# Reading a minibinder interface on a DUF3135 protein

The surface that this binder covered was mostly helical: a stretch of leucines and other nonpolar side chains, with a tryptophan and a loop toward one end and charged residues along the margins. It belonged to a DUF3135 domain-containing protein from Variovorax. The binder, an 85-residue minibinder, laid two helices across it.

Target sequence: MADSSSSTAQTTSAEFKPFAWNSVHGLDPEERRRALFLNDARDVIDGAHTLMQLLAWDEERRDATQPLLDEVHRASIQRLLIASLGMLHAGIEGQCEALDMARQ

Starting binder sequence: NNNGDGGADAARDARALRRNRAYYPIFLEGLAILRELKQQLQDEMREDGTEDDPSARRLLSLLKKAIARVERQKPIVAAMIAIAS

Structure prediction before any mutation:
């Protein structure tokens, strides 16, 4: 019973959720939209971070003379990174624009 | 039509759509390539008998993790492109 590998079904999932998204009660519409955007941004950053780990691991294998990614695949993964971060950047700019419009 | 707030909103929406349209096909291509790389690695590990090789297993684990995390972005990206039909 002292197994600490699992605490609750929602908080012990493979994903760490820094906010309690299961209930958004008490958030007004603007707060809810911002919270959902932050959750989306976290998922994009998680993906980008993992892709960078993959590329870093591939570089280590190239030094060890057994690379598994060719140059075309590495370039495509880099393009995926650029696209994912570009869409996140656009989303952040959209949030900033919405704040500017609200202040007018 | 109205060129006041309505015009500024339309211009902003058009810019956002163009940005998302430019990135979405690249995103889909990259996700497809990650899936192909995973399959290719699994096939190579089976053919070479390296299914238990620690380096190959770590790379496979990273590929699986990357695919899972990038796939979580797919609904987010689709919502950003929100079909204005």

Every structure and binding outcome here came from computation, not experiment. Each candidate was made from the best design so far and compared with it. Changes always refer to the binder, and target residues are identified as such.

## 1. K65M and R72Y

Versus the starting design, the candidate with K65M and R72Y was predicted to bind about equally well. On helix 2, methionine lay against target T50 just as lysine had. R72 had formed salt bridges with target E15 and D43, whereas tyrosine simply rested against D43. Those charge pairs appeared replaceable here, and the starting design stayed.

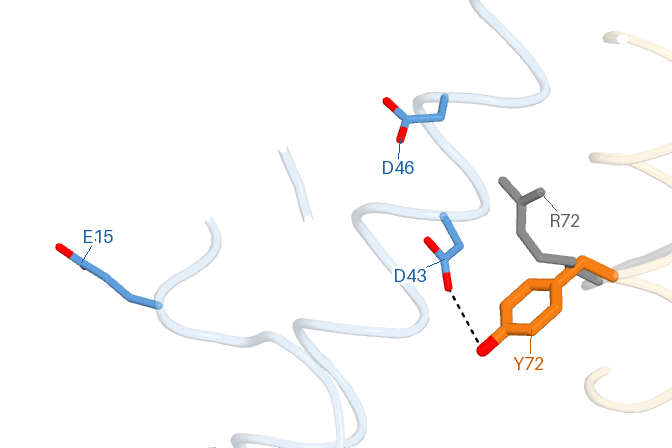
R72Y near target E15, D43 and D46, with the old side chain in gray, the new one in orange and target residues in blue. In every panel, a dashed line is a polar contact in that particular model; some don't hold up in repeat predictions, and the text doesn't count them.

## 2. R19F and K65L

R19F and K65L were evaluated next, and the modelled binder was about as tight as the starting design. On helix 1, R19 had touched target A90 and paired with E93; phenylalanine met target G86 and M87 instead. Binder Y23 and F27 lost their respective contacts with those residues, suggesting that packing had merely been redistributed. L65 preserved the contact with target T50. Neither change was kept.

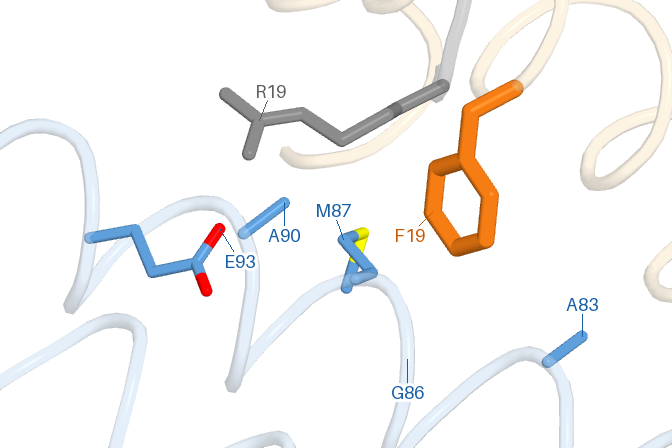
R19F beside target G86, M87, A90 and E93.

## 3. I33V and L59I

For I33V and L59I, the predicted effect on binding was favorable. Valine on helix 1 retained isoleucine's contact with target S76 and added H73. On helix 2, L59 had lain against target L54, W57 and L68, while isoleucine kept only W57. A better fit may have outweighed the lost contacts, although neither change was tested alone. This candidate became the best design so far.

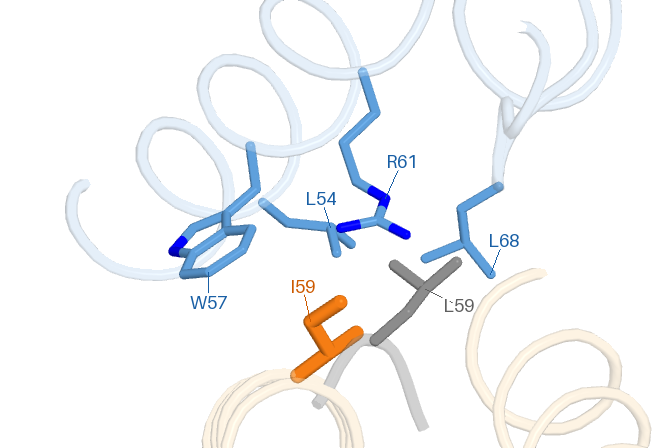
L59I among target L54, W57, R61 and L68.

## 4. Q40N

The model suggested that Q40N left affinity about where it was. Glutamine on helix 1 had only grazed target H73, and the shorter asparagine made no lasting contact. There was probably little to lose, and Q40 stayed.

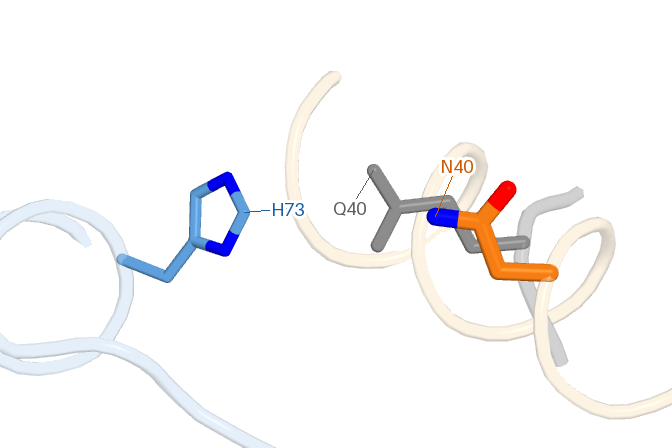
Q40N near target H73.

## 5. R19H and E36I

Carrying R19H and E36I, the binder was essentially unchanged in predicted binding. In the best design so far, R19 merely brushed target A90, and E36 brushed target H73. Neither replacement engaged the target steadily, so both helix 1 positions seemed peripheral. The changes were set aside.

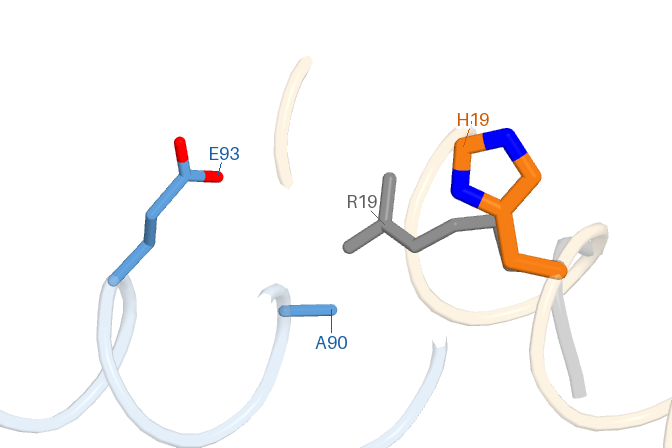
R19H near target A90 and E93.

## 6. I59G and K64N

The computed verdict on I59G and K64N was a large improvement in binding. Isoleucine had rested on target W57, whereas glycine, which has no side chain, scarcely reached target L54 and W57. Position 64, also on helix 2, made no steady contact before or after.

Elsewhere, binder R19, F27 and L37 gained contacts with target A90, A83 and L68, respectively, while binder L34 lost target I77. Glycine usually destabilizes a helix, but removing bulk here may have let the binder settle more closely. A contribution from K64N could not be excluded, and both changes were carried forward.

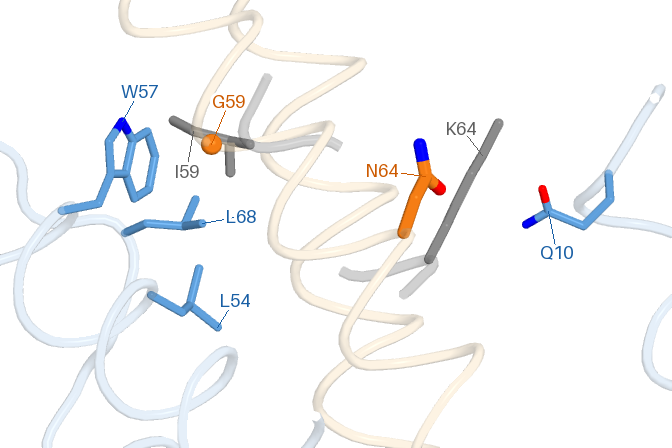
I59G and K64N with target L54, W57 and L68.

## 7. D13R and S55D

Against the new best design, the candidate with D13R and S55D was expected to bind about as well. Position 13 on helix 1 had no steady target contact with either charge. On helix 2, aspartate reproduced serine's hydrogen bonding to target W57, including the backbone interaction, which plausibly explained the tie. Neither change was adopted.

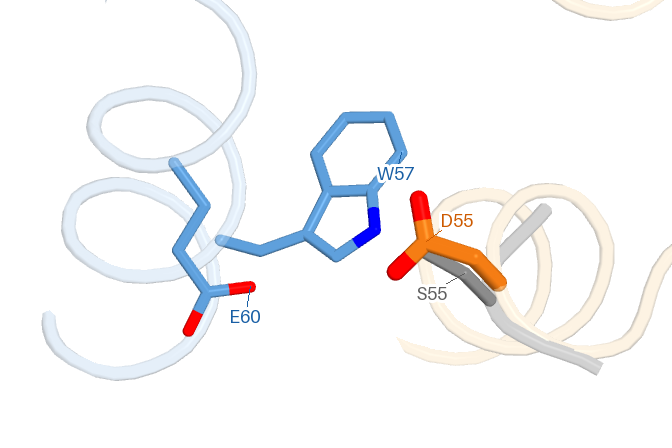
S55D beside target W57 and E60.

## 8. V33L and L62N

With V33L and L62N, the result was a looser predicted binder than the best design so far. Leucine at position 33 touched target H73, as valine had. L62 on helix 2 had nestled against target Q53, L54 and W57, and asparagine lost the tryptophan. A polar amide is a poor partner for such a largely nonpolar patch, making L62N the likelier cause, though the added bulk of V33L may also have mattered. Both were dropped.

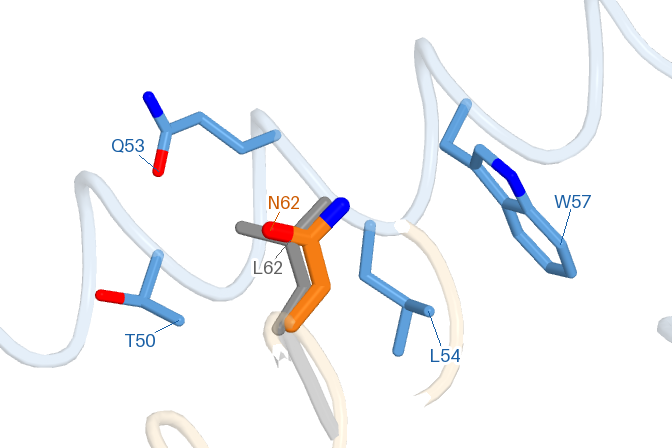
L62N among target T50, Q53, L54 and W57.

## 9. Q73H and V77N

Q73H and V77N were assessed together, and the computed call was neutral. On helix 2, histidine kept glutamine's contact with target V44 but lost its hydrogen bond to S84. Asparagine gave up valine's faint contact with target M87. Meanwhile, binder V33 and L34 both reached target I77, perhaps compensating. The best design so far stood.

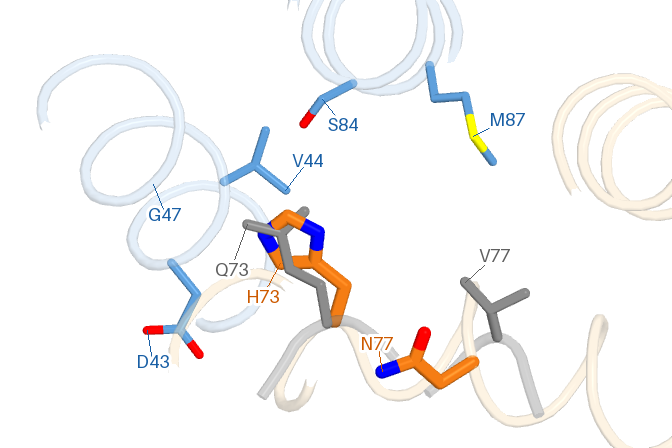
Q73H and V77N with target V44, S84 and M87.

## 10. L37T and I76H

According to the model, L37T and I76H left affinity much as before. L37 on helix 1 had touched target L68, L69 and H73. The smaller threonine lost H73 but still covered the loop leucines, which may have been enough. Position 76 on helix 2 only skimmed target D40 with either side chain. Neither change was retained.

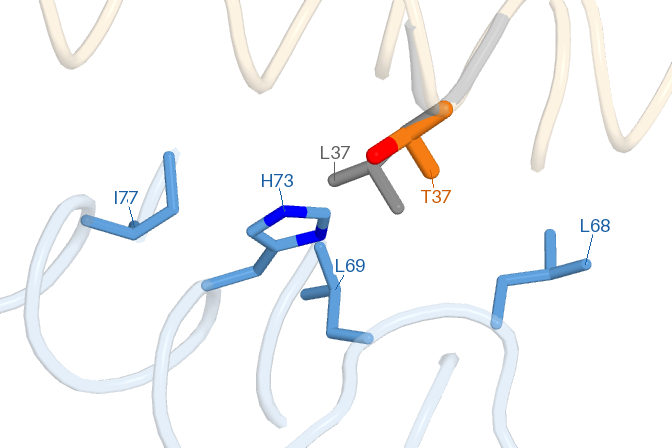
L37T beside target L68, L69, H73 and I77.

## 11. I26V and F27I

With I26V and F27I in place, predicted binding was level with the best design so far. On helix 1, valine preserved isoleucine's contacts with target R79 and A83. F27 had spread across target L80, A83, S84 and M87, while its replacement hardly reached L80. The contacts did not explain why that loss was tolerated. I26 and F27 stayed.

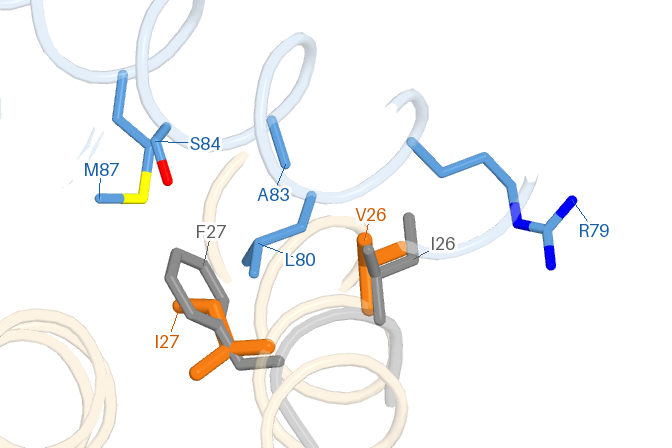
I26V and F27I facing target R79, L80, A83, S84 and M87.

## 12. R69F

The predicted verdict on R69F was improved binding. Arginine on helix 2 had lain along target D46 and G47, forming a salt bridge with D46. Phenylalanine instead settled against target D43, V44, G47 and S84. A glycine leaves a shallow hollow on a helix, and the flat ring probably filled the space by target G47 better than a flexible, charged chain.

Among other shifts, binder Q73 gained a hydrogen bond to target D40, and binder L34 traded target L51 for I77. Because R69F came alone, the gain could be assigned to it, and it was carried forward.

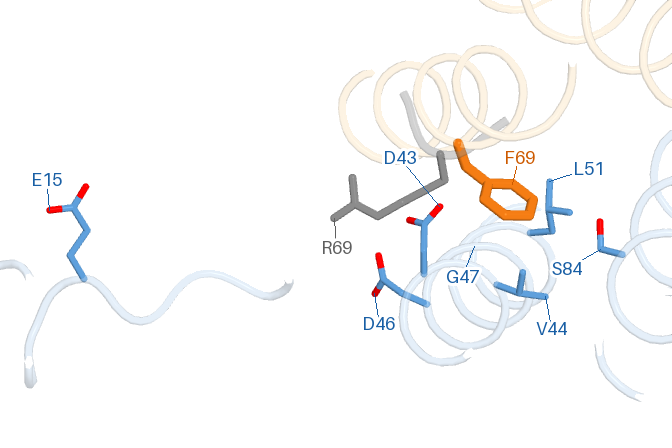
R69F among target D43, V44, D46, G47 and S84.

## 13. Q40R

Compared with the design that now carried F69, Q40R was predicted to bind about equally well. Arginine, like glutamine, made only glancing contact with target L68 and H73. Together with candidate 4, this suggested that neither length nor positive charge mattered much here. Q40 remained.

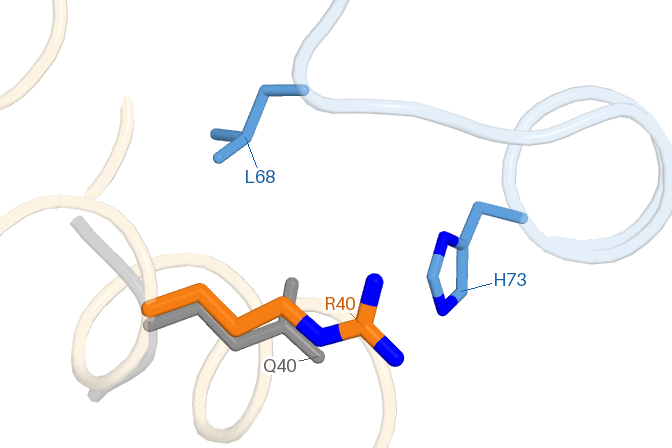
Q40R near target L68 and H73.

## 14. Y23V and V33N

Y23V and V33N gave a binder modelled to be about as tight as the best design so far. On helix 1, valine kept tyrosine's contacts with target A83 and M87 but lost G86. N33 still touched target H73 and formed a hydrogen bond to S76, while binder E29 lost its own bond to that serine. The exchange may have cancelled out, and neither change was kept.

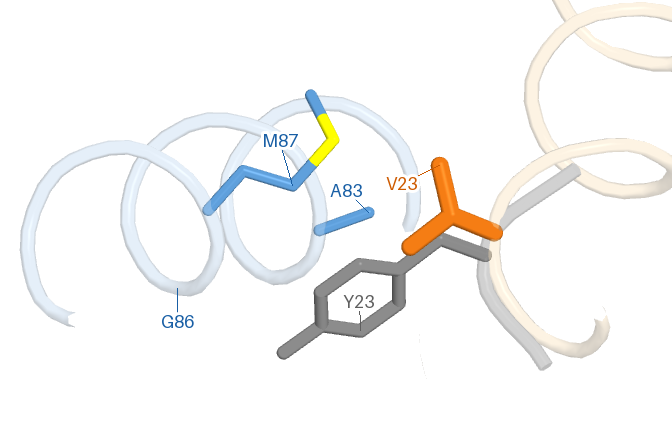
Y23V beside target A83, G86 and M87.

## 15. L37E and E44A

The predicted effect of L37E and E44A on binding was neutral. Glutamate at position 37 maintained leucine's contacts with target L68, L69 and H73 and added a hydrogen bond to the histidine. Farther along helix 1, alanine removed the salt bridge from E44 to target R61. A gain may have balanced a loss, or both may have mattered little. The pair was set aside.

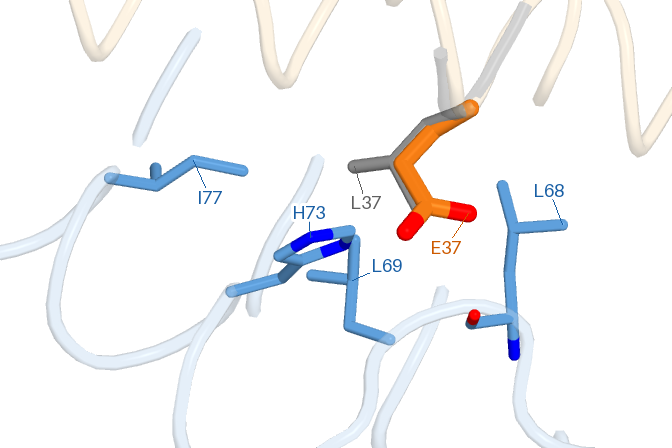
L37E among target L68, L69, H73 and I77.

## 16. S55N

The model indicated that S55N left affinity roughly where it had been. Asparagine made the same kinds of hydrogen bond to target W57 as serine, and as aspartate in candidate 7. These small polar side chains seemed interchangeable, and S55 stayed.

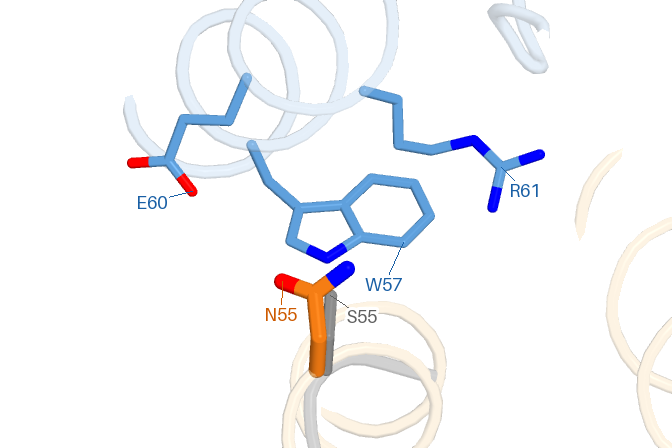
S55N near target W57, E60 and R61.

## 17. G59E and R72Y

Carrying G59E and R72Y, the binder was impaired in predicted binding relative to the best design so far. Where glycine had made little contact, glutamate pressed against target W57, hydrogen-bonded to it and paired with R61. However, binder S55 lost its hydrogen bonding to that tryptophan, and binder L37 lost target H73. Tyrosine exchanged arginine's salt bridge to target D43 for contacts with target F16 and P18.

R72Y had been tolerated in candidate 1, so renewed bulk at position 59 was the likelier cause, although the different backgrounds left this uncertain. Neither change was kept.

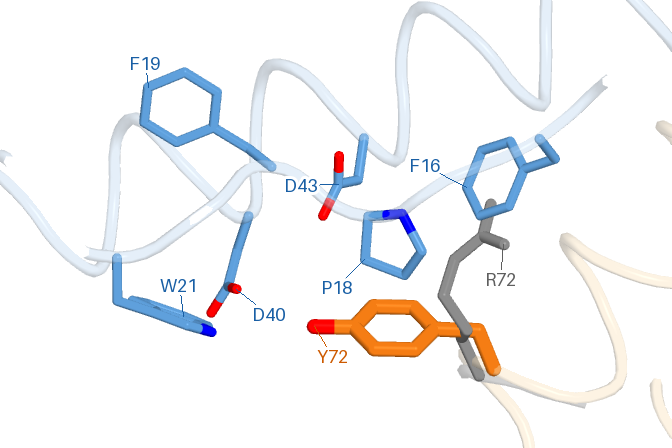
R72Y with target F16, P18 and D43.

## What this target wants from a binder

The best design overall was candidate 12, which carried I33V, L59G (by way of isoleucine), K64N and R69F. Its predicted binding was far better than that of the starting design, and its interface was modelled with confidence.

Final binder sequence: NNNGDGGADAARDARALRRNRAYYPIFLEGLAVLRELKQQLQDEMREDGTEDDPSARRGLSLLNKAIAFVERQKPIVAAMIAIAS

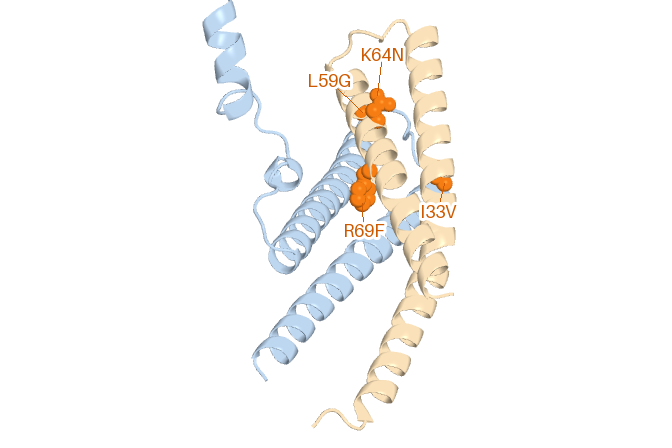
The final complex, with the target in pale blue, the binder in pale orange and the side chains that differ from the start as orange spheres.

In this model, binder Y23, I26 and F27 covered the target helix around L80, A83 and M87, while binder V33, L34, L37 and L41 continued across target H73, I77 and the loop leucines. On helix 2, L62 and L63 met target L54, and V70 met target L80. At the margins, binder R12, E29, E44 and R72 formed salt bridges with target E97, R79, R61 and D43, respectively.

The predictions most directly favored phenylalanine at binder position 69, against target V44 and G47. On the evidence of paired changes, they also favored glycine at 59 and leucine at 62, both near target W57. Serine, aspartate and asparagine all served at 55. Positions 19 and 40 offered no gain with the residues tried, and smaller side chains were tolerated at 23, 26, 27 and 37.

The predictions argued for avoiding a bulky or charged residue at 59 and a polar one at 62, again on paired evidence. Overall, they favored nonpolar coverage of the target's helices that left room around its W57.